# Side-chain changes in a minibinder against a DUF1273 family protein

The target was a DUF1273 family protein from Hungatella hathewayi: MEKLACTVIGHKPTRFKFKYKENYSLCKRIKNAMAEQVKILHAIGVRRFYISGSLGVGIWAGELILRLKERPGYGDIEFCIVFPYEGYDANWDERSRKRMNFLKKHSAECITIRGADGREGFFRQNYYMVDQAQHMVAIYDGNHTVKSVTGQTVKYAMRKGLKIVYIHPDTAKIL

The starting binder had 63 residues: MTLEEALELVKKSKTFKVFKDEDGNKYYIGVVKYNGIEYEVTVDEKIDEFVQDPPDPDEPFLQ

Predicted starting complex, target first:
Amino acid sequence: MEKLACTVIGHKPTRFKFKYKENYSLCKRIKNAMAEQVKILHAIGVRRFYISGSLGVGIWAGELILRLKERPGYGDIEFCIVFPYEGYDANWDERSRKRMNFLKKHSAECITIRGADGREGFFRQNYYMVDQAQHMVAIYDGNHTVKSVTGQTVKYAMRKGLKIVYIHPDTAKIL
Amino acid sequence: MTLEEALELVKKSKTFKVFKDEDGNKYYIGVVKYNGIEYEVTVDEKIDEFVQDPPDPDEPFLQ
């Protein structure tokens, strides 16, 4: 029996009001909303989560899943990290690289998109993540009048018939 | 780069901005070029930490 899967997507930290400053009440509320959705999805049978190997939503999802996995009843949850190309995190600051290395160590799988240049690697990464899943948690404002990689990924997920839950990046509001 | 370099370079950035967190502590942001690579840099004055992150395609840098 194939496990049900969810992909978690969202904007880079630069799109949020707090940027890379995670010790900020809005950021904490977004992470809490994400954790709540992971628990809801787990209750309906989702066990595998696909996350981006990026700063922001990807790292947040991986870290919250690891903390949840320590609780009774959640030991069977797992996440897979998808990278757009080899060495994607090589030029991050040391603290950020250590965060990602910790996630890599505890992930069920690390997948790197190969054979694509720069921008194409990001699109193929996102399409791969969507193709693996029946559910999506999207940290996204729903505004398709502004071009974004997150918006394009959500459009693809809608065409594929995924069940999508939205967390608003400016309010942490569900739906 | 080092924290000292990040702080110096971010203050010289064309996109330099100062924000205050919820406790009133300053943090600095800007796009910085270092060794031929552009980075989004955030420096947290209170805890003497910084983040450097290269851009992704189609995601805007700071405005």

The site combined basic target residues (K12, K19, K21, R95, R119) with aromatic ones (Y20, Y24, Y88, W92, F122). The binder met it mainly through four strands and a C-terminal loop. All structures and binding effects described here were computed, and none was measured. Each design was compared with its parent, the best design up to that point.

## D58P

Binder D58, in the C-terminal loop, formed a salt bridge with target R119. With proline there, the design was predicted to underperform the parent, and it was dropped. No reliable pose emerged. Proline removes the charge and restricts the backbone, and either could have been responsible.

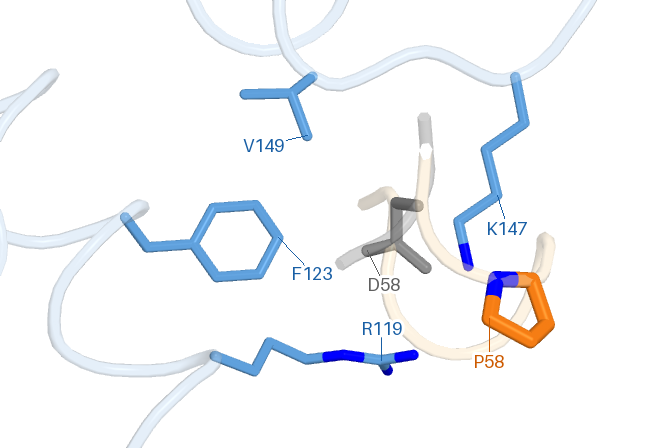
D58P overlaid on the parent's pose near target R119, with the old side chain gray, the new one orange and target residues blue. The close-ups each come from a single predicted structure, whose polar contacts are dashed; only those that persist from model to model count as bonds in the text.

## E38K

Binder E38, on strand 3, had no lasting contact with the target. Given lysine instead, the design was expected to far surpass the parent, and it became the new parent. K38 also stayed clear of the target, although binder D56 gained packing against target Y88. The contacts did not explain so large a gain.

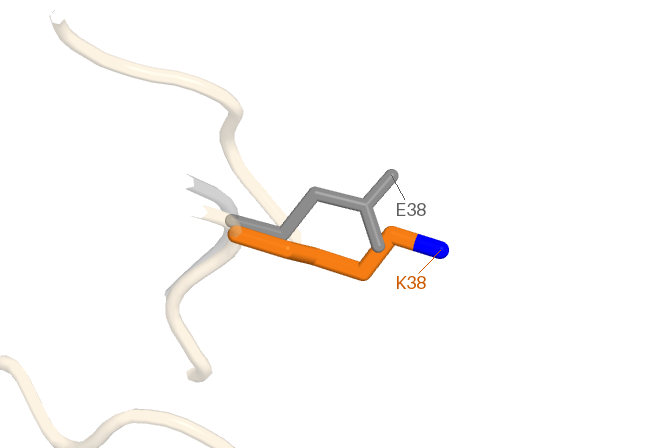
E38K, with no target residue near enough to draw.

## Y39F

Binder Y39, on strand 3, rested against target N91. Phenylalanine here produced a predicted loss in binding and was not kept. The ring still met N91, but binder D56 lost its packing with target Y88. The tyrosine hydroxyl may have suited this polar neighbor, though it had shown no hydrogen bond to the target.

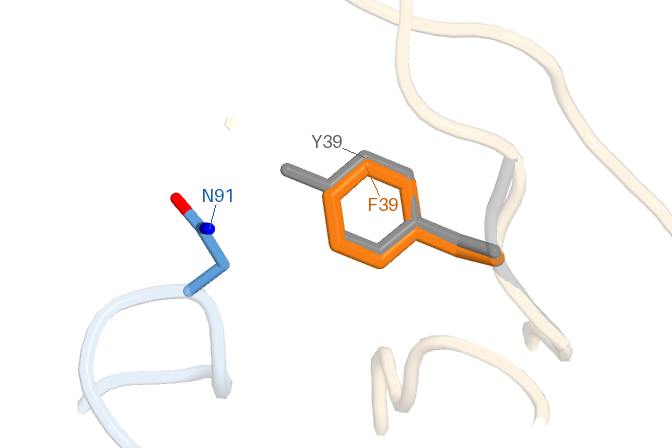
Y39F beside target N91.

## E40H

Binder E40, also on strand 3, touched target T14 and hydrogen-bonded to Y20. With histidine, the design came out far ahead in the predictions and became the parent. H40 kept both contacts and added packing against Y20, while binder T42 lost its own. In the loop, binder E59 gained a salt bridge to target K12 and a hydrogen bond to T14, and the Q63 backbone bonded to target K19. A polar ring probably fitted between T14 and Y20 better than a carboxylate, helping the loop settle.

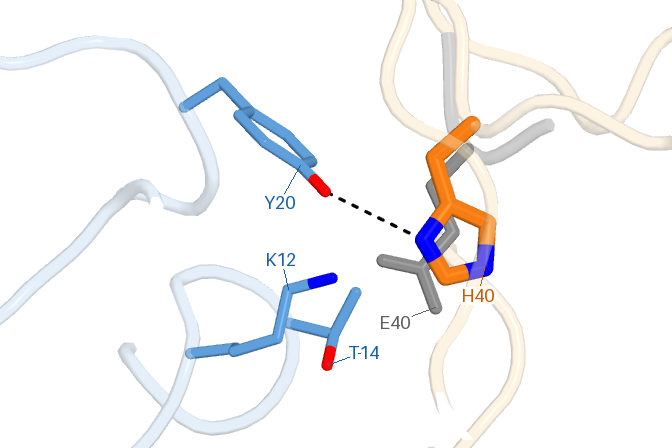
E40H among target K12, T14 and Y20.

## L62Q

Binder L62, near the C-terminus, lay against target T14, K19 and Y20. The glutamine design underperformed the parent in predicted binding and was set aside. Q62 held no stable contact, suggesting that this patch needed a nonpolar side chain to cover it.

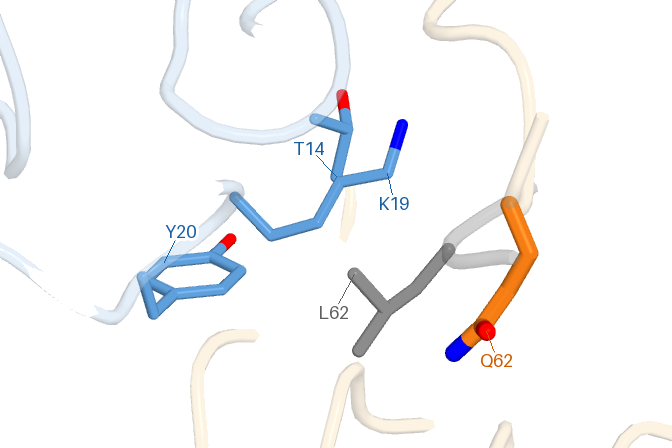
L62Q near target T14, K19 and Y20.

## Y39K

The parent still had Y39 against target N91. Given lysine there, the design was expected to fall far short of the parent, and it was discarded. It could not be placed on the target with confidence. Taken with Y39F, this suggested that the ring mattered most and the hydroxyl added to it.

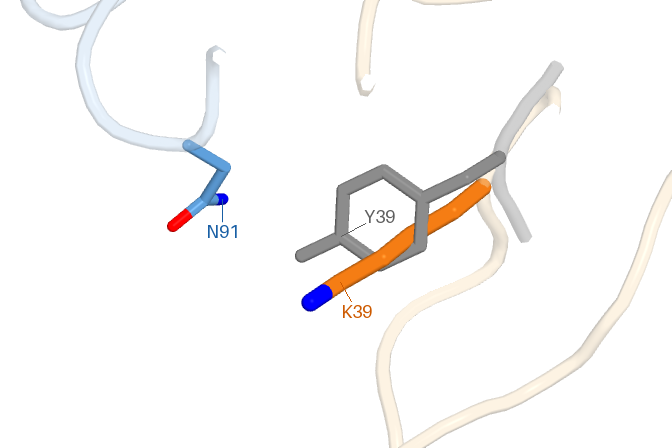
Y39K beside target N91.

## K33E

Binder K33, on strand 2, made no persistent target contact. Introduced into the parent, glutamate produced a predicted gain in binding and was carried forward. E33 made no steady contact either, but binder T42 returned to target Y20, while binder Y27 lost a hydrogen bond to target Y24. Extra negative charge might suit a basic site, but the earlier gain from E38K argued against a simple charge rule.

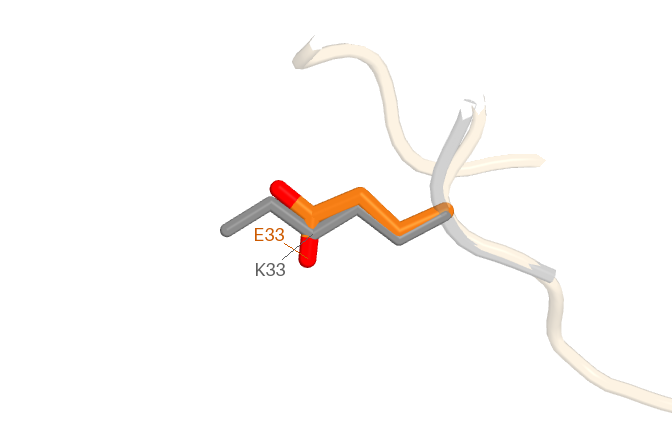
K33E, with no target residue within drawing range.

## P60I

Binder P60, in the C-terminal loop, packed against target R15. With isoleucine, the design was computed to lie far behind the parent, so proline stayed. I60 only grazed target T14. Binder P54 lost its backbone hydrogen bond to target K12, and binder T42 and L62 both left Y20. Proline's rigidity probably held the loop in shape.

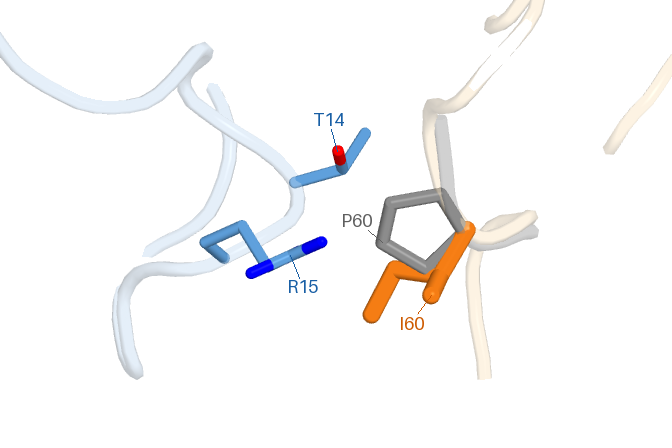
P60I near target T14 and R15.

## V51T

Binder V51, on strand 4, sat against target Y20. The threonine design was predicted to underperform the parent and was not retained. T51 still touched Y20, but binder L62 no longer did, and the Q63 backbone bond to target K19 disappeared. Because the two side chains are similar in shape, the likely cost was a hydroxyl in a nonpolar contact.

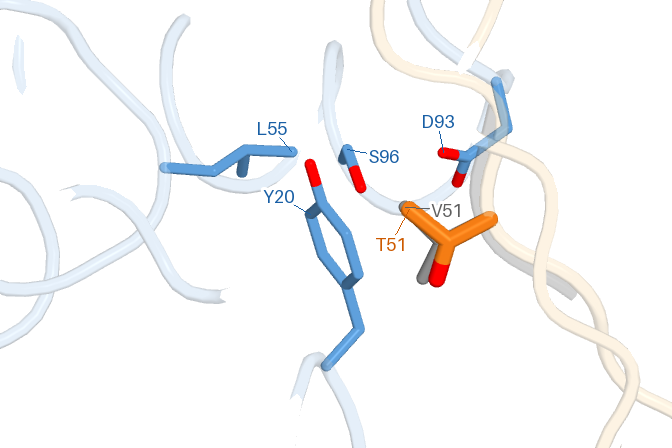
V51T among target Y20, L55, D93 and S96.

## P54Y

Binder P54, just after strand 4, hydrogen-bonded through its backbone to target K12. Given tyrosine, the design was expected to bind far more weakly than the parent, and it was dropped. Y54 reached target Y88 and bonded to N91, but the backbone bond was lost, as were the binder's D56 salt bridge to K12 and Q52 packing against target W92. The large ring apparently gained its contacts by displacing more valuable ones.

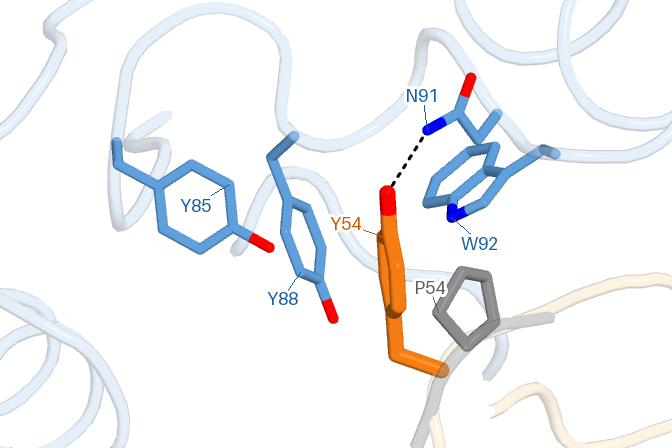
P54Y near target Y88, N91 and W92.

## F50N

Binder F50, on strand 4, leaned on target D93. Asparagine produced a large loss in predicted binding and was not kept. The model found no dependable pose. Asparagine is polar and a poor strand former, so it may have destabilized the strand facing D93.

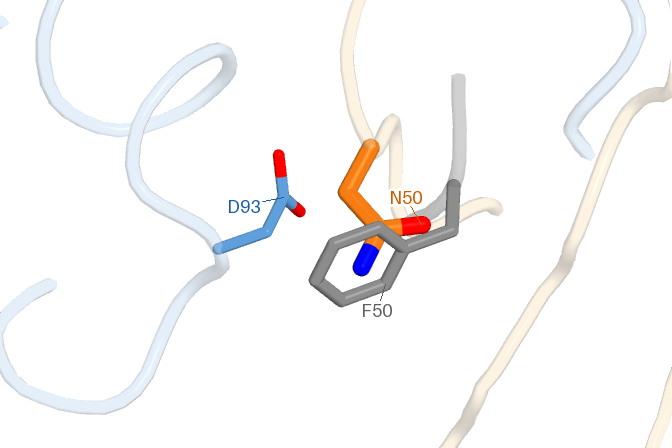
F50N overlaid on the parent's pose beside target D93.

## Y27W

Binder Y27, on strand 2, packed against target K21. With tryptophan, the design came out behind in the predictions, and the parent was retained. W27 touched target F18, K19, K21 and Y24, hydrogen-bonding to the last. However, binder E59 lost packing with target T14, L62 left Y20, and Q63 lost its bond to K19. The larger ring may have crowded out the binder's tail.

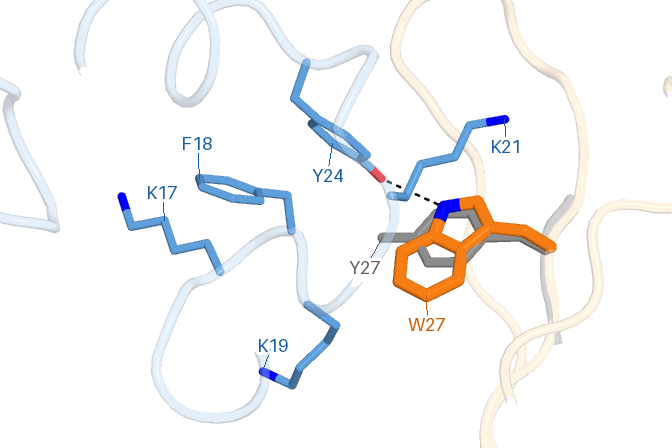
Y27W near target F18, K19, K21 and Y24.

## E59V

Binder E59, in the C-terminal loop, lay against target K12 and T14, with a salt bridge to the first and a hydrogen bond to the second. The valine design was predicted to underperform the parent by a wide margin and was discarded. V59 scarcely reached T14, binder P60 left target R15, and binder L62 left target K19 and Y20. The carboxylate had probably anchored this whole stretch.

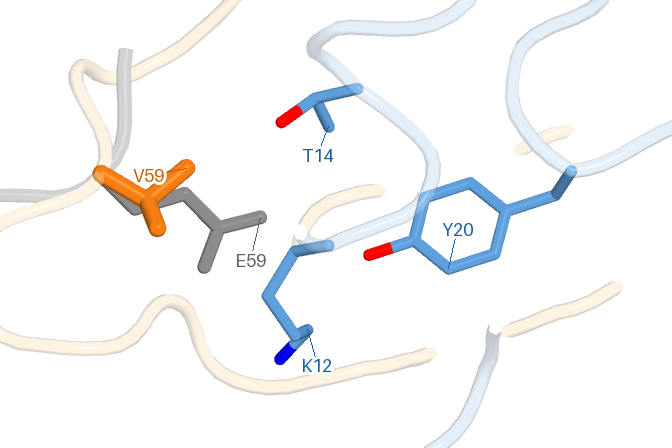
E59V near target K12, T14 and Y20.

## E49R

Binder E49, on strand 4, packed against target R95 and formed a salt bridge with it. Given arginine, the design was expected to roughly equal the parent, which remained in place. R49 still lay against R95 despite their like charges, suggesting that the salt bridge contributed little.

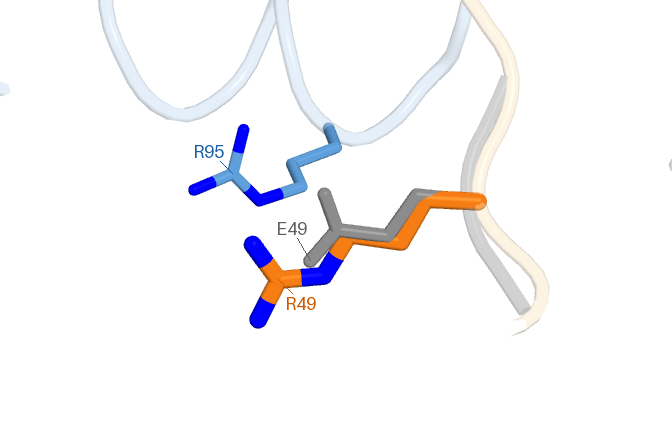
E49R beside target R95.

## Q52I

Binder Q52, on strand 4, hydrogen-bonded to the backbone of target N91, packed against W92 and D93, and bonded to D93 through its own backbone. Isoleucine produced a large predicted loss and was not adopted. The D93 contacts survived, but those with N91 and W92 vanished. Binder P54 and E59 also lost their bonds to target K12, with E59 switching to R15. The glutamine amide probably fixed the alignment of strand and loop.

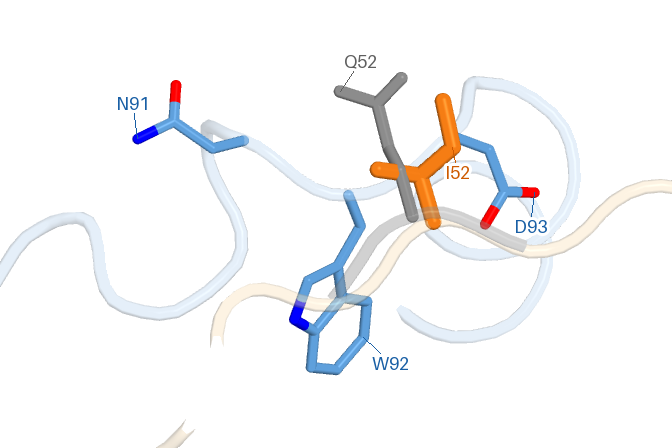
Q52I near target N91, W92 and D93.

## F50V

The parent retained F50 against target D93. With valine, the design came out about level in predicted binding, so the parent stood. V50 made only marginal contact with D93. Set beside F50N, this suggested that a nonpolar, strand-favoring residue mattered more than the ring's contact.

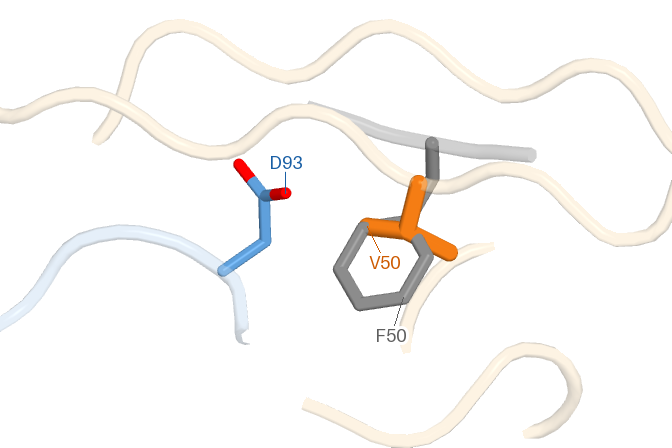
F50V beside target D93.

## E38K, E40H and K33E together

The best design carried these three changes, had a confidently modelled interface, and was predicted to bind far better than the start.

Its sequence was: MTLEEALELVKKSKTFKVFKDEDGNKYYIGVVEYNGIKYHVTVDEKIDEFVQDPPDPDEPFLQ

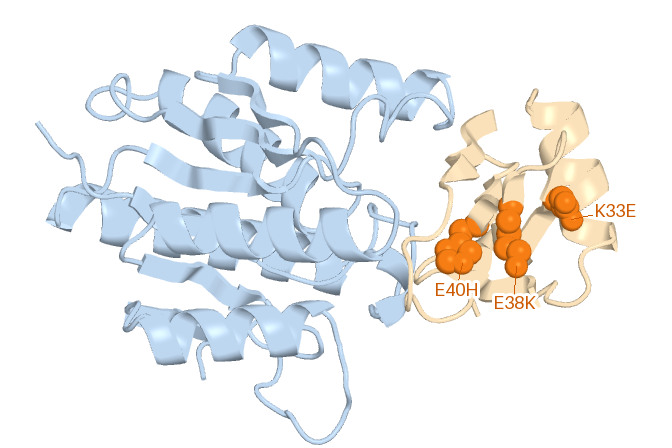
The final complex, with the target pale blue, the binder pale orange and the changed side chains as orange spheres.

## What the target favored

The predictions favored a binder anchored around target K12, T14 and Y20 and along N91 to D93. At Y20, they preferred histidine at binder position 40 and nonpolar side chains at 51 and 62. Along N91 to D93, they preferred tyrosine at 39, glutamine at 52, and phenylalanine or valine at 50. The binder loop did best with acids at 58 and 59, facing target R119 and K12, and prolines at 54 and 60. Binder D53 and D56 also paired with K12, but were never varied.

Position 49 tolerated either charge, while K38 and E33 were favored for reasons the contacts left open. The predictions argued against polar replacements at 50, 51 and 62, against removing the loop's acids or prolines, and against larger rings at 27 and 54, whose new contacts came at the expense of existing ones.